# Tuning a nanobody against a SUI1 domain-containing protein

The target, a SUI1 domain-containing protein: MAKKAASFAALGGLVFSTDAGRHCPDCRQPVDACTCKQTVIPAGDGIARVRRESKGRGGKTVTTITGVPLAEDALKDLATTLKKRCGTGGALKDGIIEIQGDHVELLLAELIKHGFKAKKSGG

The starting binder, a 125-residue nanobody: QVQLQESGGGLVQAGGSLRLSCAASGRTFIIAAVGWFRKAPGKEREFVAAIKIFADKTYYADSVKGRFAFSRDNAKNTVYLQMNSLKPEDTAVYYCVASRNSKGKYPSESIYDYWGQGTQVTVSS

The two are predicted to dock like this:
């Protein structure tokens, strides 16, 4: 940009050292301020999938949520909040939120309320 | 990506109130934290407040504790900053900021991936 090149020349230091330096193509932060490699968002189409499942030989019902496009720390926060909303226990493992019991409709509604694209998956 | 648009700034007398809004558009579902920074003339940009979206936990700079409060409207992808008991020293351009994660030191500018253009708040004595 020609105007930024002129502005670049006017500073006591180089403009790229303050704003125009190397920037992360994803977050647009300077590379030394970038947290993108510490911020790992699971690959996928960005659609959260809620599924009722039977666990173990006893057939106990759990509800799983996969594909949530959040970093690990945010996903942990979400899982905690969803467990409270369902009033049950659960776990977060390998990017999958597991909530005890059958909560497909409640969890779909909560995910959509948070702005996620979400759908029921499987039976 | 994510775009942030602030509104609600303006001129108010000391002791008055304003409510700032920050509307997010784009891929807003990846946002895990939202915050506010402010820049006054002759001063460095400083942290004002932040919220961890999915933990619903808020943090405030000491200078605004008890006077400023977050709220949210998830249906509109909007957060609000209610500013009460405003003082002339609150005069600044206020920037909405957002991050894809909620770890790290929330007062640090480096954790925020997205920045709004700012809205002017002027508090007259």
């Amino acid at each position: 940009m020609a105007k930024k090149a002129a502005s670049f020349a006017a500073l006591g230091g180089l403009v790229f050292s303050t704003d125009a330096g190397r920037h992360c193509p994803d977050c647009r932060q300077p590379v030394d301020a970038c947290t993108c490699k510490q911020t790992v968002i699971p690959a996928g189409d960005g659609i959260a999938r809620v599924r009722r499942e039977s666990k173990g030989r006893g057939g106990k019902t759990v509800t799983t949520i996969t594909g949530v496009p959040l970093a690990e720390d945010a996903l942990k926060d979400l899982a905690t909040t969803l467990k409270k909303r369902c009033g049950t226990g659960g776990a977060l493992k390998d990017g999958i939120i597991e909530i005890q019991g059958d909560h497909v409709e409640l969890l779909l509604a909560e995910l959509i309320k948070h702005g996620f694209k979400a759908k029921k998956s499987g039976g | 990506q994510v775009q942030l648009q602030e509104s609600g700034g303006g001129l108010v007398q000391a002791g008055g109130s304003l409510r700032l809004s920050c509307a997010a558009s784009g891929r807003t579902f990846i946002i895990a934290a939202v915050g506010w920074f402010r820049k006054a003339p002759g001063k460095e940009r400083e942290f004002v407040a932040a919220i961890k979206i999915f933990a619903d936990k808020t943090y405030y700079a000491d200078s605004v504790k008890g006077r400023f409060a977050f709220s949210r409207d998830n249906a509109k992808n909007t957060v609000y900053l209610q500013m009460n008991s405003l003082k002339p020293e609150d005069t600044a351009v206020y920037y909405c900021v957002a991050s894809r994660n909620s770890k790290g030191k929330y007062p640090s500018e480096s954790i925020y991936d997205y920045w709004g253009q700012g809205t002017q708040v002027t508090v007259s004595s």

In the starting complex, the binder's CDR2 loop lay against a helical surface around target Asp77, Leu78 and His114. CDR1 met the loop residues Pro69 and Phe116 of the target, while CDR3 reached target Thr39, Ile41 and Asp73. Numbering runs sequentially along each chain, without an antibody scheme.

All structures and binding effects here were computed, not measured. Each mutant was made from the baseline, the best binder up to that point, and compared with it.

## 1. p.Phe29Gln/p.Lys105Asn

In CDR1, Phe29 rested on target Pro69 and Phe116, while Lys105 in CDR3 had no stable partner. What this pair did, basically, was boost predicted binding, and it became the baseline.

Gln29 kept the same neighbours, so an aromatic ring seemed unnecessary there. Asn105 found no lasting contact, leaving the gain without an obvious structural explanation.

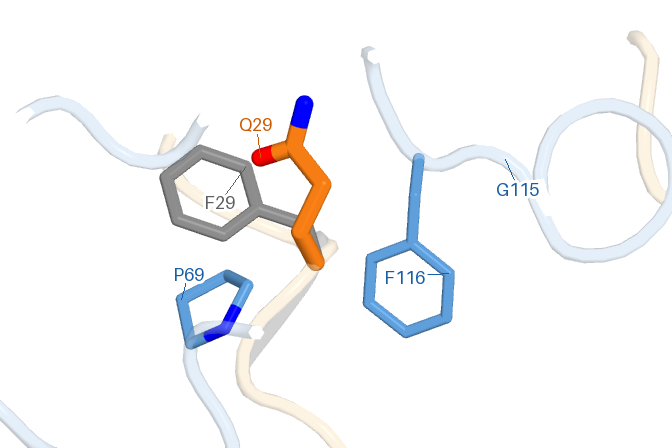
p.Phe29Gln near target Pro69 and Phe116, with the old side chain gray, the new one orange and target residues blue. Only one of the repeated predictions is pictured each time, with dashes for its possible hydrogen bonds; the text follows the consensus of the predictions, so the two can differ.

## 2. p.Asn101Arg/p.Ser102Gly/p.Asp113Asn

Within CDR3, Asn101 hydrogen-bonded to target Thr39 and Ser102 to target Asp77, while Asp113 had no regular contact. With these mutations, the nanobody was predicted to be a poorer binder than the baseline.

The pose shifted. Arg101 lay against target Cys27 and Thr39 and bonded to Thr35, and the Gly102 backbone bonded to target Asp73. Binder Ala55 and Arg100 lost their contacts with target Asp77 and Thr39, respectively, which may have outweighed the gains.

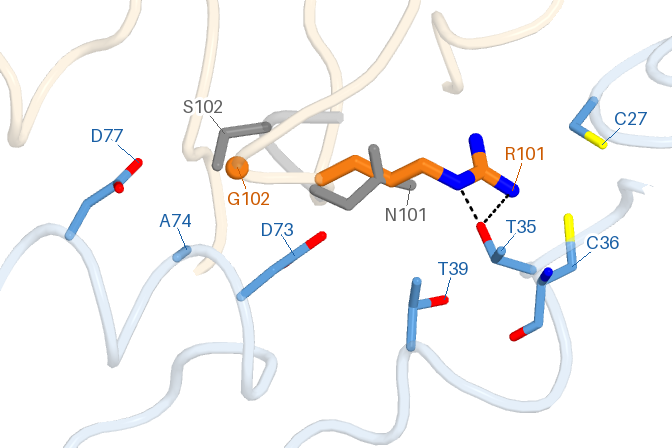
p.Asn101Arg/p.Ser102Gly with target Cys27, Thr35, Thr39, Asp73 and Asp77.

## 3. p.Ser102Gly/p.Ser110Tyr/p.Asp113Asn

Of these CDR3 residues, only Ser102 had a consistent contact, its hydrogen bond to target Asp77. Predicted affinity after the mutations stood below that of the baseline.

In a shifted pose, Gly102 only brushed the target helix and Tyr110 grazed target Ala33. Binder Asn101 also lost its bond to target Thr39. Polar contacts had apparently been given up for little in return.

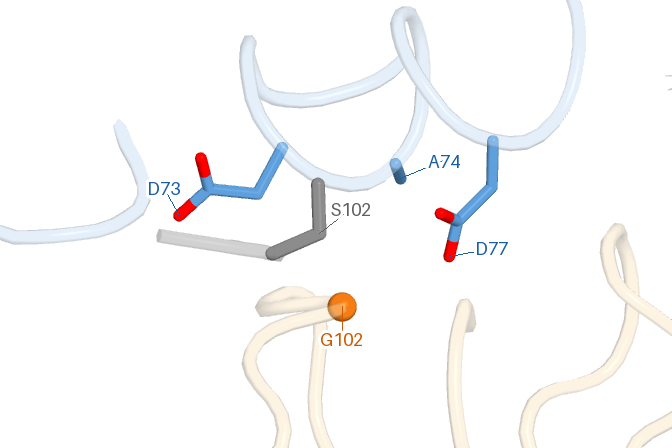
p.Ser102Gly beside target Asp73, Ala74 and Asp77.

## 4. p.Ala55Met/p.Asn101Arg/p.Ser110Tyr

Ala55 in CDR2 touched target Asp77, Asn101 bonded to target Thr39, and Ser110 had no settled partner. Under this mutant, interaction with the target was predicted to be favoured, and all three mutations were carried forward.

The binder repositioned, with Met55 still on target Asp77. Arg101 formed a salt bridge with target Asp73 and bonded to the Cys36 backbone, while Tyr110 settled against target Pro25 and Lys37. Binder Ala32, Asn105 and Tyr112 gained contacts too. Arg101 and Tyr110 had each appeared in a losing mutant, so their value probably depended on their companions and the pose.

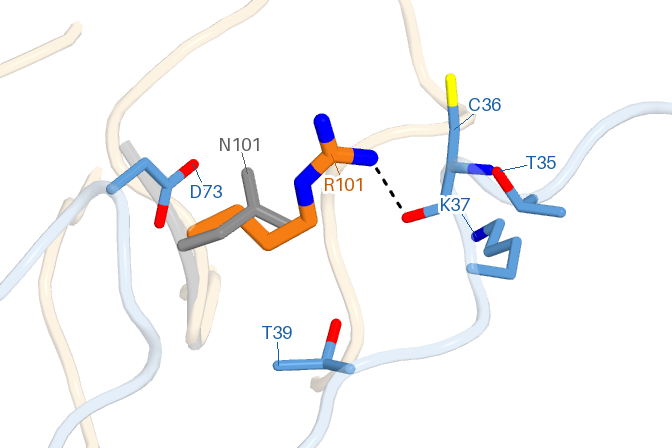
p.Asn101Arg among target Cys36, Lys37, Thr39 and Asp73.

## 5. p.Arg100Glu/p.Ser102Gly/p.Asp113Asn

Arg100 leaned on target Thr39, Ser102 bonded to target Asp73 and Asp77, and Asp113 remained unengaged. What these mutations did was strengthen modelled binding, making this the baseline.

Glu100 hydrogen-bonded to target Thr39, Gly102 kept a backbone bond to target Asp73, and Asn113 reached the backbone of target Lys37. Binder Met55 also gained target Thr80, although Tyr110 lost its bond to target Lys37. Glutamate may suit a site near that lysine better than arginine does. Still, Gly102 and Asn113 had lost twice in other company, so no single mutation could claim the gain.

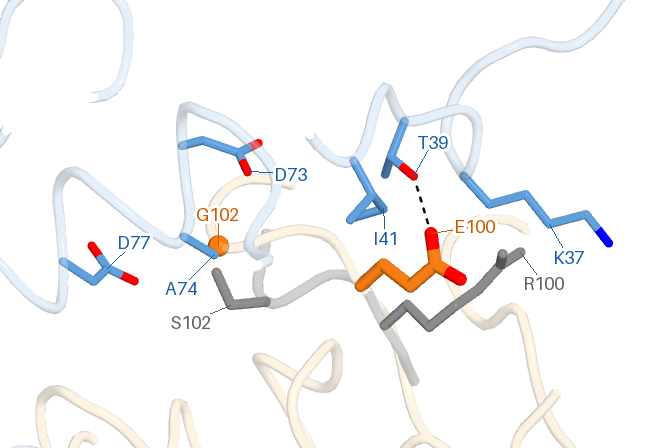
p.Arg100Glu/p.Ser102Gly with target Lys37, Thr39, Asp73 and Asp77.

## 6. p.Lys52Asn/p.Ser108Arg/p.Tyr112Leu

Lys52 in CDR2 formed a salt bridge with target Asp77. Ser108 skimmed target Pro25 and Asp26, and Tyr112 skimmed target Lys37. The mutant was predicted to be a much poorer binder than the baseline.

No reliable pose emerged. Losing the positive charge opposite target Asp77 was a plausible cause, though the other mutations could have contributed.

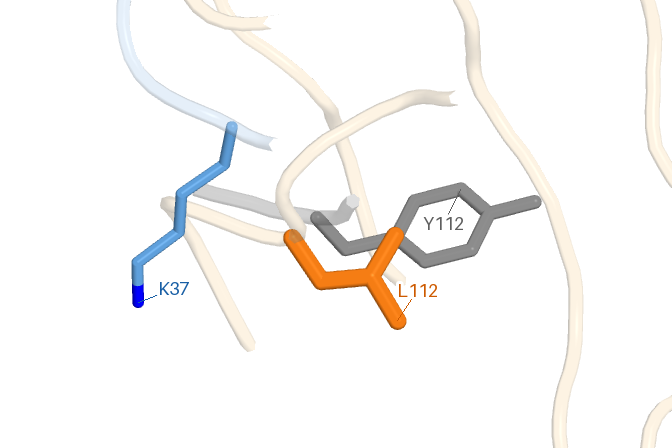
p.Tyr112Leu near target Lys37, overlaid on the baseline pose.

## 7. p.Gln29Leu/p.Met55Gln/p.Ser108Gly

Gln29 sat against target Phe116, Met55 covered target Asp77 and Thr80, and Ser108 lay at the fringe of the interface. Computed affinity stood far below the baseline's.

The binder could not be placed with confidence. Glutamine may have packed less well than methionine on the helix, and glycine may have loosened CDR3, but no contacts were available to check either idea.

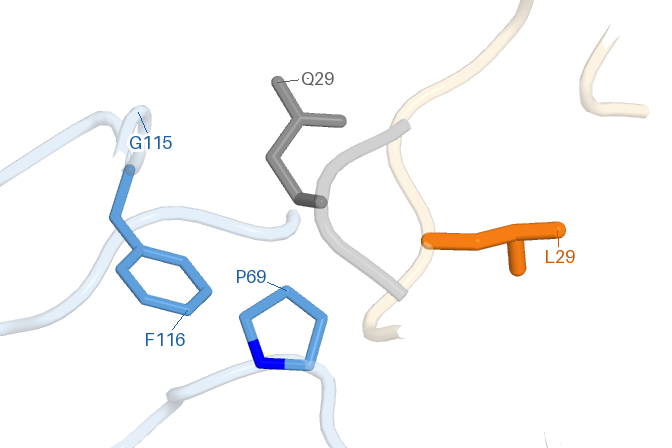
p.Gln29Leu by target Pro69 and Phe116, overlaid on the baseline pose.

## 8. p.Ile30Gln/p.Glu100Asp/p.Tyr112Glu

Ile30 in CDR1 nestled against target Ile41 and Pro69, Glu100 bonded to target Thr39, and Tyr112 lightly touched target Lys37. Interaction was predicted to be strongly disfavoured under this mutant.

Its placement was uncertain. Isoleucine and proline offer a greasy surface, which a polar glutamine at position 30 would probably match poorly.

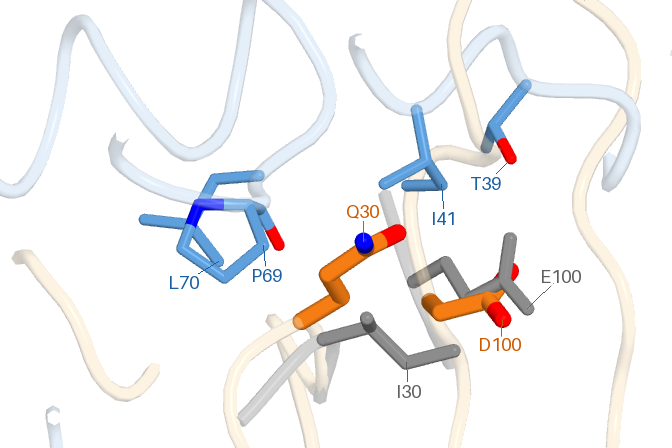
p.Ile30Gln/p.Glu100Asp with target Thr39, Ile41 and Pro69, overlaid on the baseline pose.

## 9. p.Tyr110Leu/p.Ile111Val/p.Tyr112Asn

Tyr110 now lay across target Cys24, Pro25 and Val31, while Ile111 and Tyr112 made glancing contact around target Lys37. What this trio did was sharply reduce predicted binding.

The model gave no trustworthy pose. All three side chains became smaller, perhaps removing both a broad packing surface and support for the CDR3 loop.

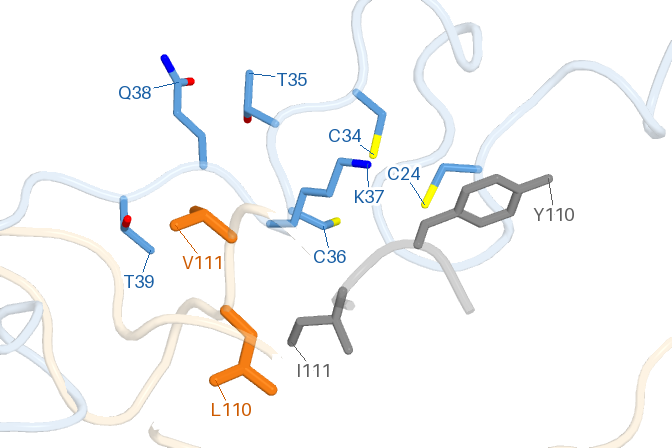
p.Tyr110Leu/p.Ile111Val near target Cys24, Cys36 and Lys37, overlaid on the baseline pose.

## 10. p.Arg27Glu/p.Phe54Met/p.Tyr110Arg

Arg27 in CDR1 grazed target Ile41 and Pro69. Phe54 in CDR2 sat among target Leu70, Asp77, Leu78, His114 and Phe116, its backbone bonded to Thr81, and Tyr110 covered the patch around target Pro25. In the model, this was a far weaker binder than the baseline.

Glu27 had no stable contact, Met54 kept the phenylalanine's partners, and Arg110 gained a salt bridge with target Asp26 while leaving Cys24 and Val31. Binder Ala32 and Met55 lost some packing. The new charge pair apparently could not make up for the other changes, which included losing both aromatic rings.

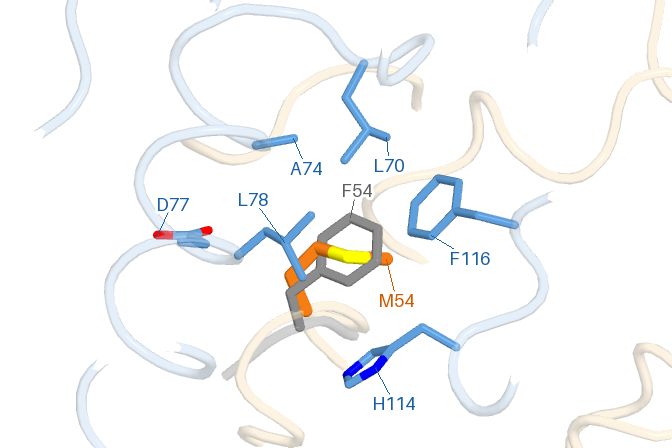
p.Phe54Met among target Leu70, Leu78, His114 and Phe116.

## 11. p.Ile30Pro/p.Glu100Asp/p.Gly102Pro

Ile30 contacted target Ile41 and Pro69, Glu100 held target Thr39, and the Gly102 backbone bonded to target Asp73. Expected affinity stood well below that of the baseline.

No convincing pose was found. Proline restricts the backbone and has no amide hydrogen to donate, so it may have distorted either loop or broken the bond to target Asp73.

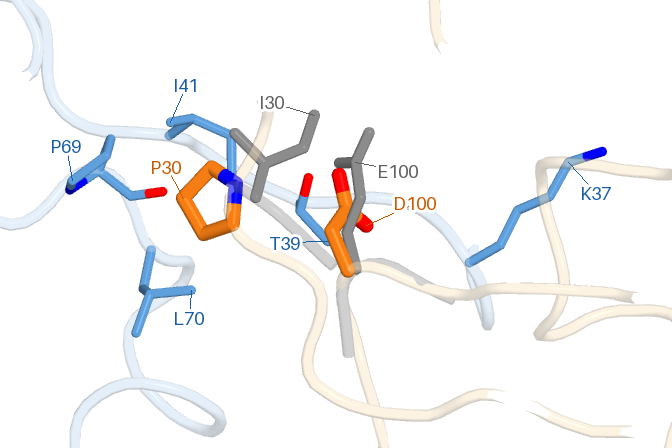
p.Ile30Pro/p.Glu100Asp near target Thr39, Ile41 and Pro69, overlaid on the baseline pose.

## 12. p.Phe54Tyr/p.Glu100Asp/p.Arg101Glu

Phe54 occupied its largely hydrophobic pocket, Glu100 bonded to target Thr39, and Arg101 linked target Asp73 with the Cys36 backbone. Under this mutant, modelled interaction was heavily disfavoured.

Tyr54 and Asp100 kept their predecessors' contacts. Glu101 bonded to target Thr39 and Ala74, but the salt bridge was gone. So were the backbone bonds from binder Gly102 and Lys103 to target Asp73, and the bond from binder Asn105 to target Asp26. Putting a negative charge near Asp73 seemed the likeliest problem.

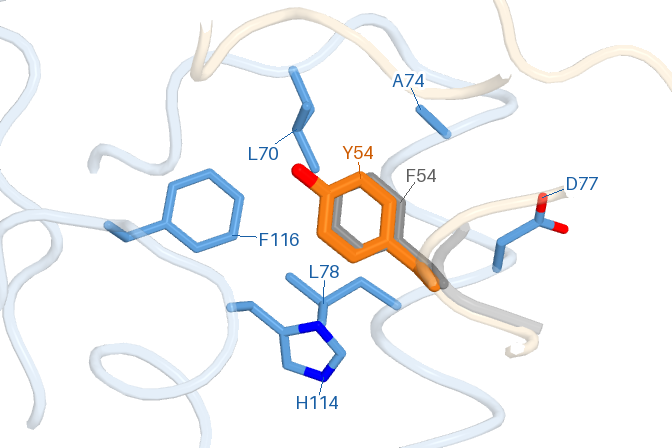
p.Phe54Tyr with target Leu70, Asp77, Leu78, His114 and Phe116.

## 13. p.Tyr110Val/p.Ile111Leu/p.Tyr112Ser

Tyr110 spanned target Cys24, Pro25 and Val31, with Ile111 and Tyr112 just reaching the area of target Lys37. What these mutations did, according to the prediction, was greatly weaken binding.

The pose moved, and Val110 retained only target Cys24. Leu111 met target Cys36 and the Ser112 backbone bonded to target Lys37, but binder Ala32, Met55 and Glu100 all lost packing. Valine was probably too small to stand in for the ring at position 110.

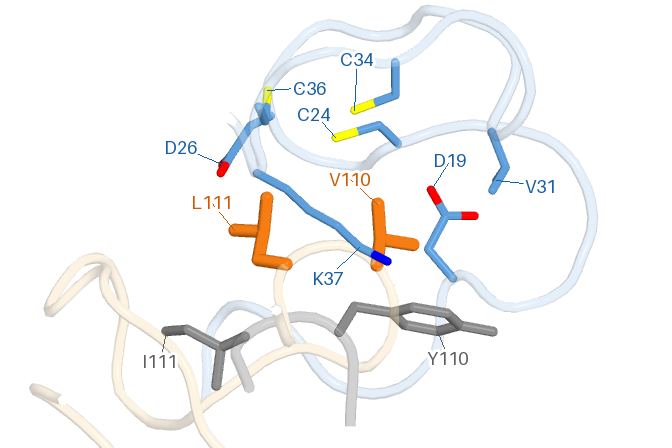
p.Tyr110Val/p.Ile111Leu near target Cys24, Val31, Cys36 and Lys37.

## 14. p.Gln29Phe/p.Val34Met/p.Tyr110Gly

Gln29 touched target Phe116, Val34 in CDR1 had no persistent target contact, and Tyr110 rested on the patch around target Pro25. This nanobody was expected to bind far less well than the baseline.

Phe29 contacted target Pro69 and Phe116, as at the start, and Met34 stayed off the interface. Gly110 left the tyrosine's patch, and binder Lys103 lost its backbone bond to target Asp73. The missing ring was again a reasonable suspect.

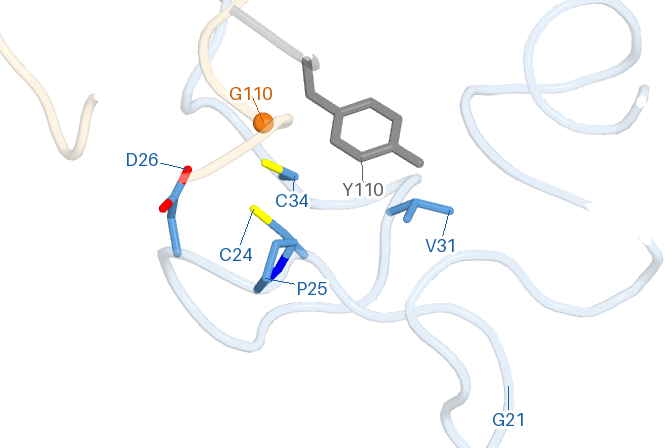
p.Tyr110Gly beside target Cys24, Pro25 and Val31.

## 15. p.Ile30Asp/p.Ile53Arg/p.Phe54Trp

Ile30 lay on target Ile41 and Pro69, Ile53 in CDR2 had no regular target partner, and Phe54 sat in its pocket. Predicted affinity ended up far beneath the baseline's.

Asp30 only grazed target Ile41, and Arg53 found no partner. Trp54 added target Ala74 in a shifted pose that brought binder Asn74 to target His114, but binder Arg101 lost its bond to target Cys36. A charge facing a greasy patch, or an oversized ring, could have been responsible.

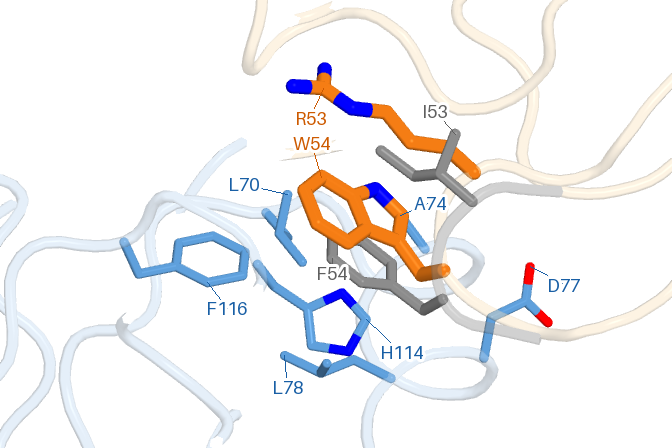
p.Ile53Arg/p.Phe54Trp with target Leu70, Ala74, Leu78, His114 and Phe116.

## 16. p.Met55Ala/p.Gly102Ser/p.Ile111Tyr

Met55 covered target Asp77 and Thr80, Gly102 bonded to target Asp73, and Ile111 skimmed target Cys36 and Lys37. Interaction under this mutant was computed to be much less favourable.

Ala55 hardly reached the helix, and Tyr111 made no lasting contact. Ser102 regained its bond to target Asp77, while binder Lys52 lost its salt bridge to that residue. Serine and lysine may have competed for the same carboxylate, although the loss of methionine's packing could matter as much.

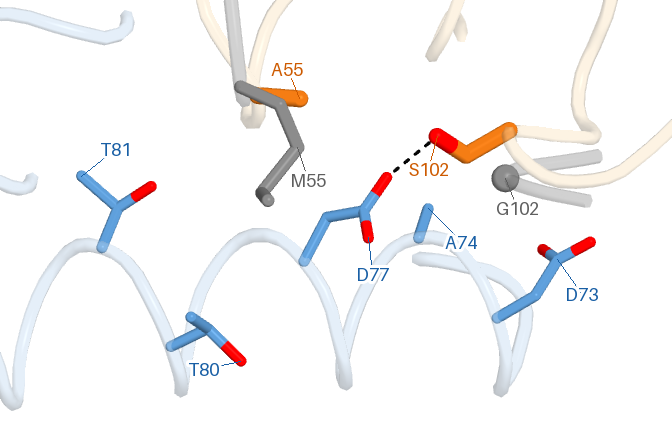
p.Met55Ala/p.Gly102Ser along target Asp73, Asp77, Thr80 and Thr81.

## 17. p.Gln29Leu/p.Lys52Leu/p.Tyr112Phe

Gln29 met target Phe116, Lys52 paired with target Asp77, and Tyr112 brushed target Lys37. What this set did was cut predicted binding steeply.

The pose could not be established. As in mutant 6, a neutral residue at position 52 ruled out the salt bridge. Leu29 had also appeared in mutant 7, however, so the blame could not be assigned.

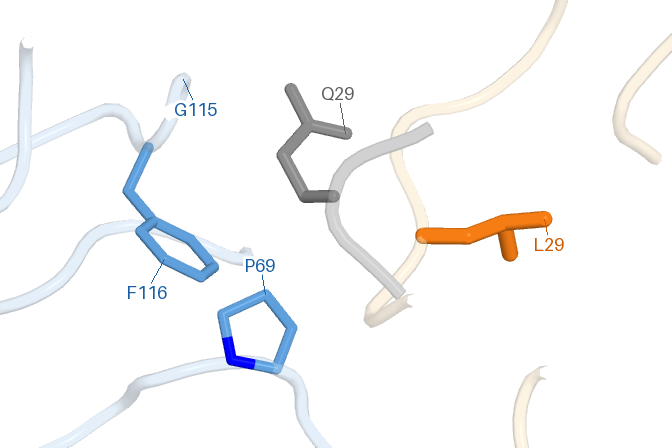
p.Gln29Leu near target Pro69 and Phe116, overlaid on the baseline pose.

## 18. p.Phe54His/p.Gly102Asn

Phe54 sat in the pocket beside target Leu70 and Leu78, and Gly102 bonded to target Asp73. The double mutant was predicted to be a much poorer binder than the baseline.

His54 bonded to target His114 and Asn102 to target Asp77, but binder Met55 and Asn105 lost packing on target Thr80 and Asp26, respectively. The extra hydrogen bonds may not have repaid the cost of burying a polar ring among leucines.

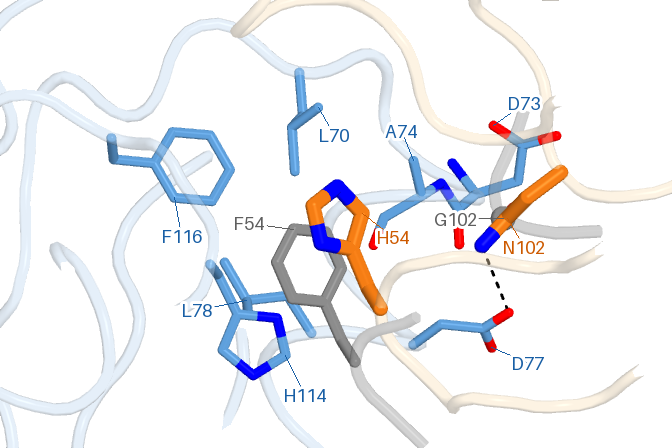
p.Phe54His/p.Gly102Asn with target Leu70, Asp73, Asp77, Leu78 and His114.

## What the predictions favour

The best design overall was mutant 5, which had a confidently modelled interface and was predicted to bind far better than the starting nanobody. It carried p.Phe29Gln/p.Ala55Met/p.Arg100Glu/p.Asn101Arg/p.Ser102Gly/p.Lys105Asn/p.Ser110Tyr/p.Asp113Asn.

Its sequence: QVQLQESGGGLVQAGGSLRLSCAASGRTQIIAAVGWFRKAPGKEREFVAAIKIFMDKTYYADSVKGRFAFSRDNAKNTVYLQMNSLKPEDTAVYYCVASERGKGNYPSEYIYNYWGQGTQVTVSS

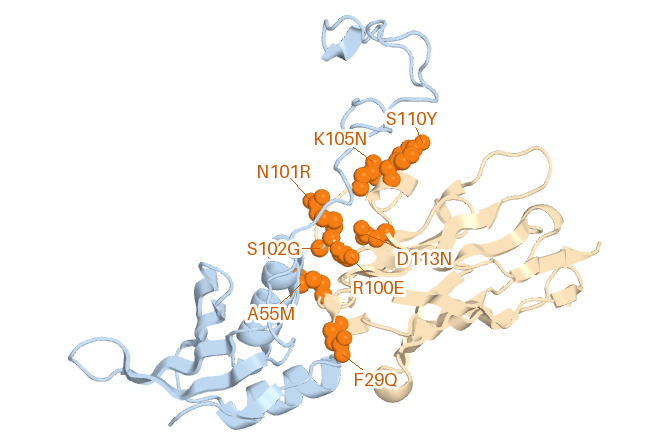
The final complex, with the target pale blue, the binder pale orange and side chains that differ from the start as orange spheres.

Because mutations always came in groups, preferences at single positions remain inferences. The predictions favoured hydrophobic side chains at three places: binder Phe54 in the pocket of target Leu70, Leu78, His114 and Phe116, binder Ile30 on target Ile41 and Pro69, and binder Tyr110 across target Cys24, Pro25 and Val31.

Along the acidic helix, they favoured positive charges, with binder Lys52 opposite target Asp77 and binder Arg101 opposite target Asp73. Nearby, binder Met55 supplied packing, and the backbones of Gly102 and Lys103 supplied hydrogen bonds. Polar side chains at binder Glu100, Asn105 and Asn113 suited the target's loop at Thr39, Asp26 and the Lys37 backbone, respectively.

On these predictions, the changes to avoid were neutralising binder position 52, making 101 acidic, putting polar residues or proline at 30, shrinking or charging 110, and replacing Phe54, even with another aromatic.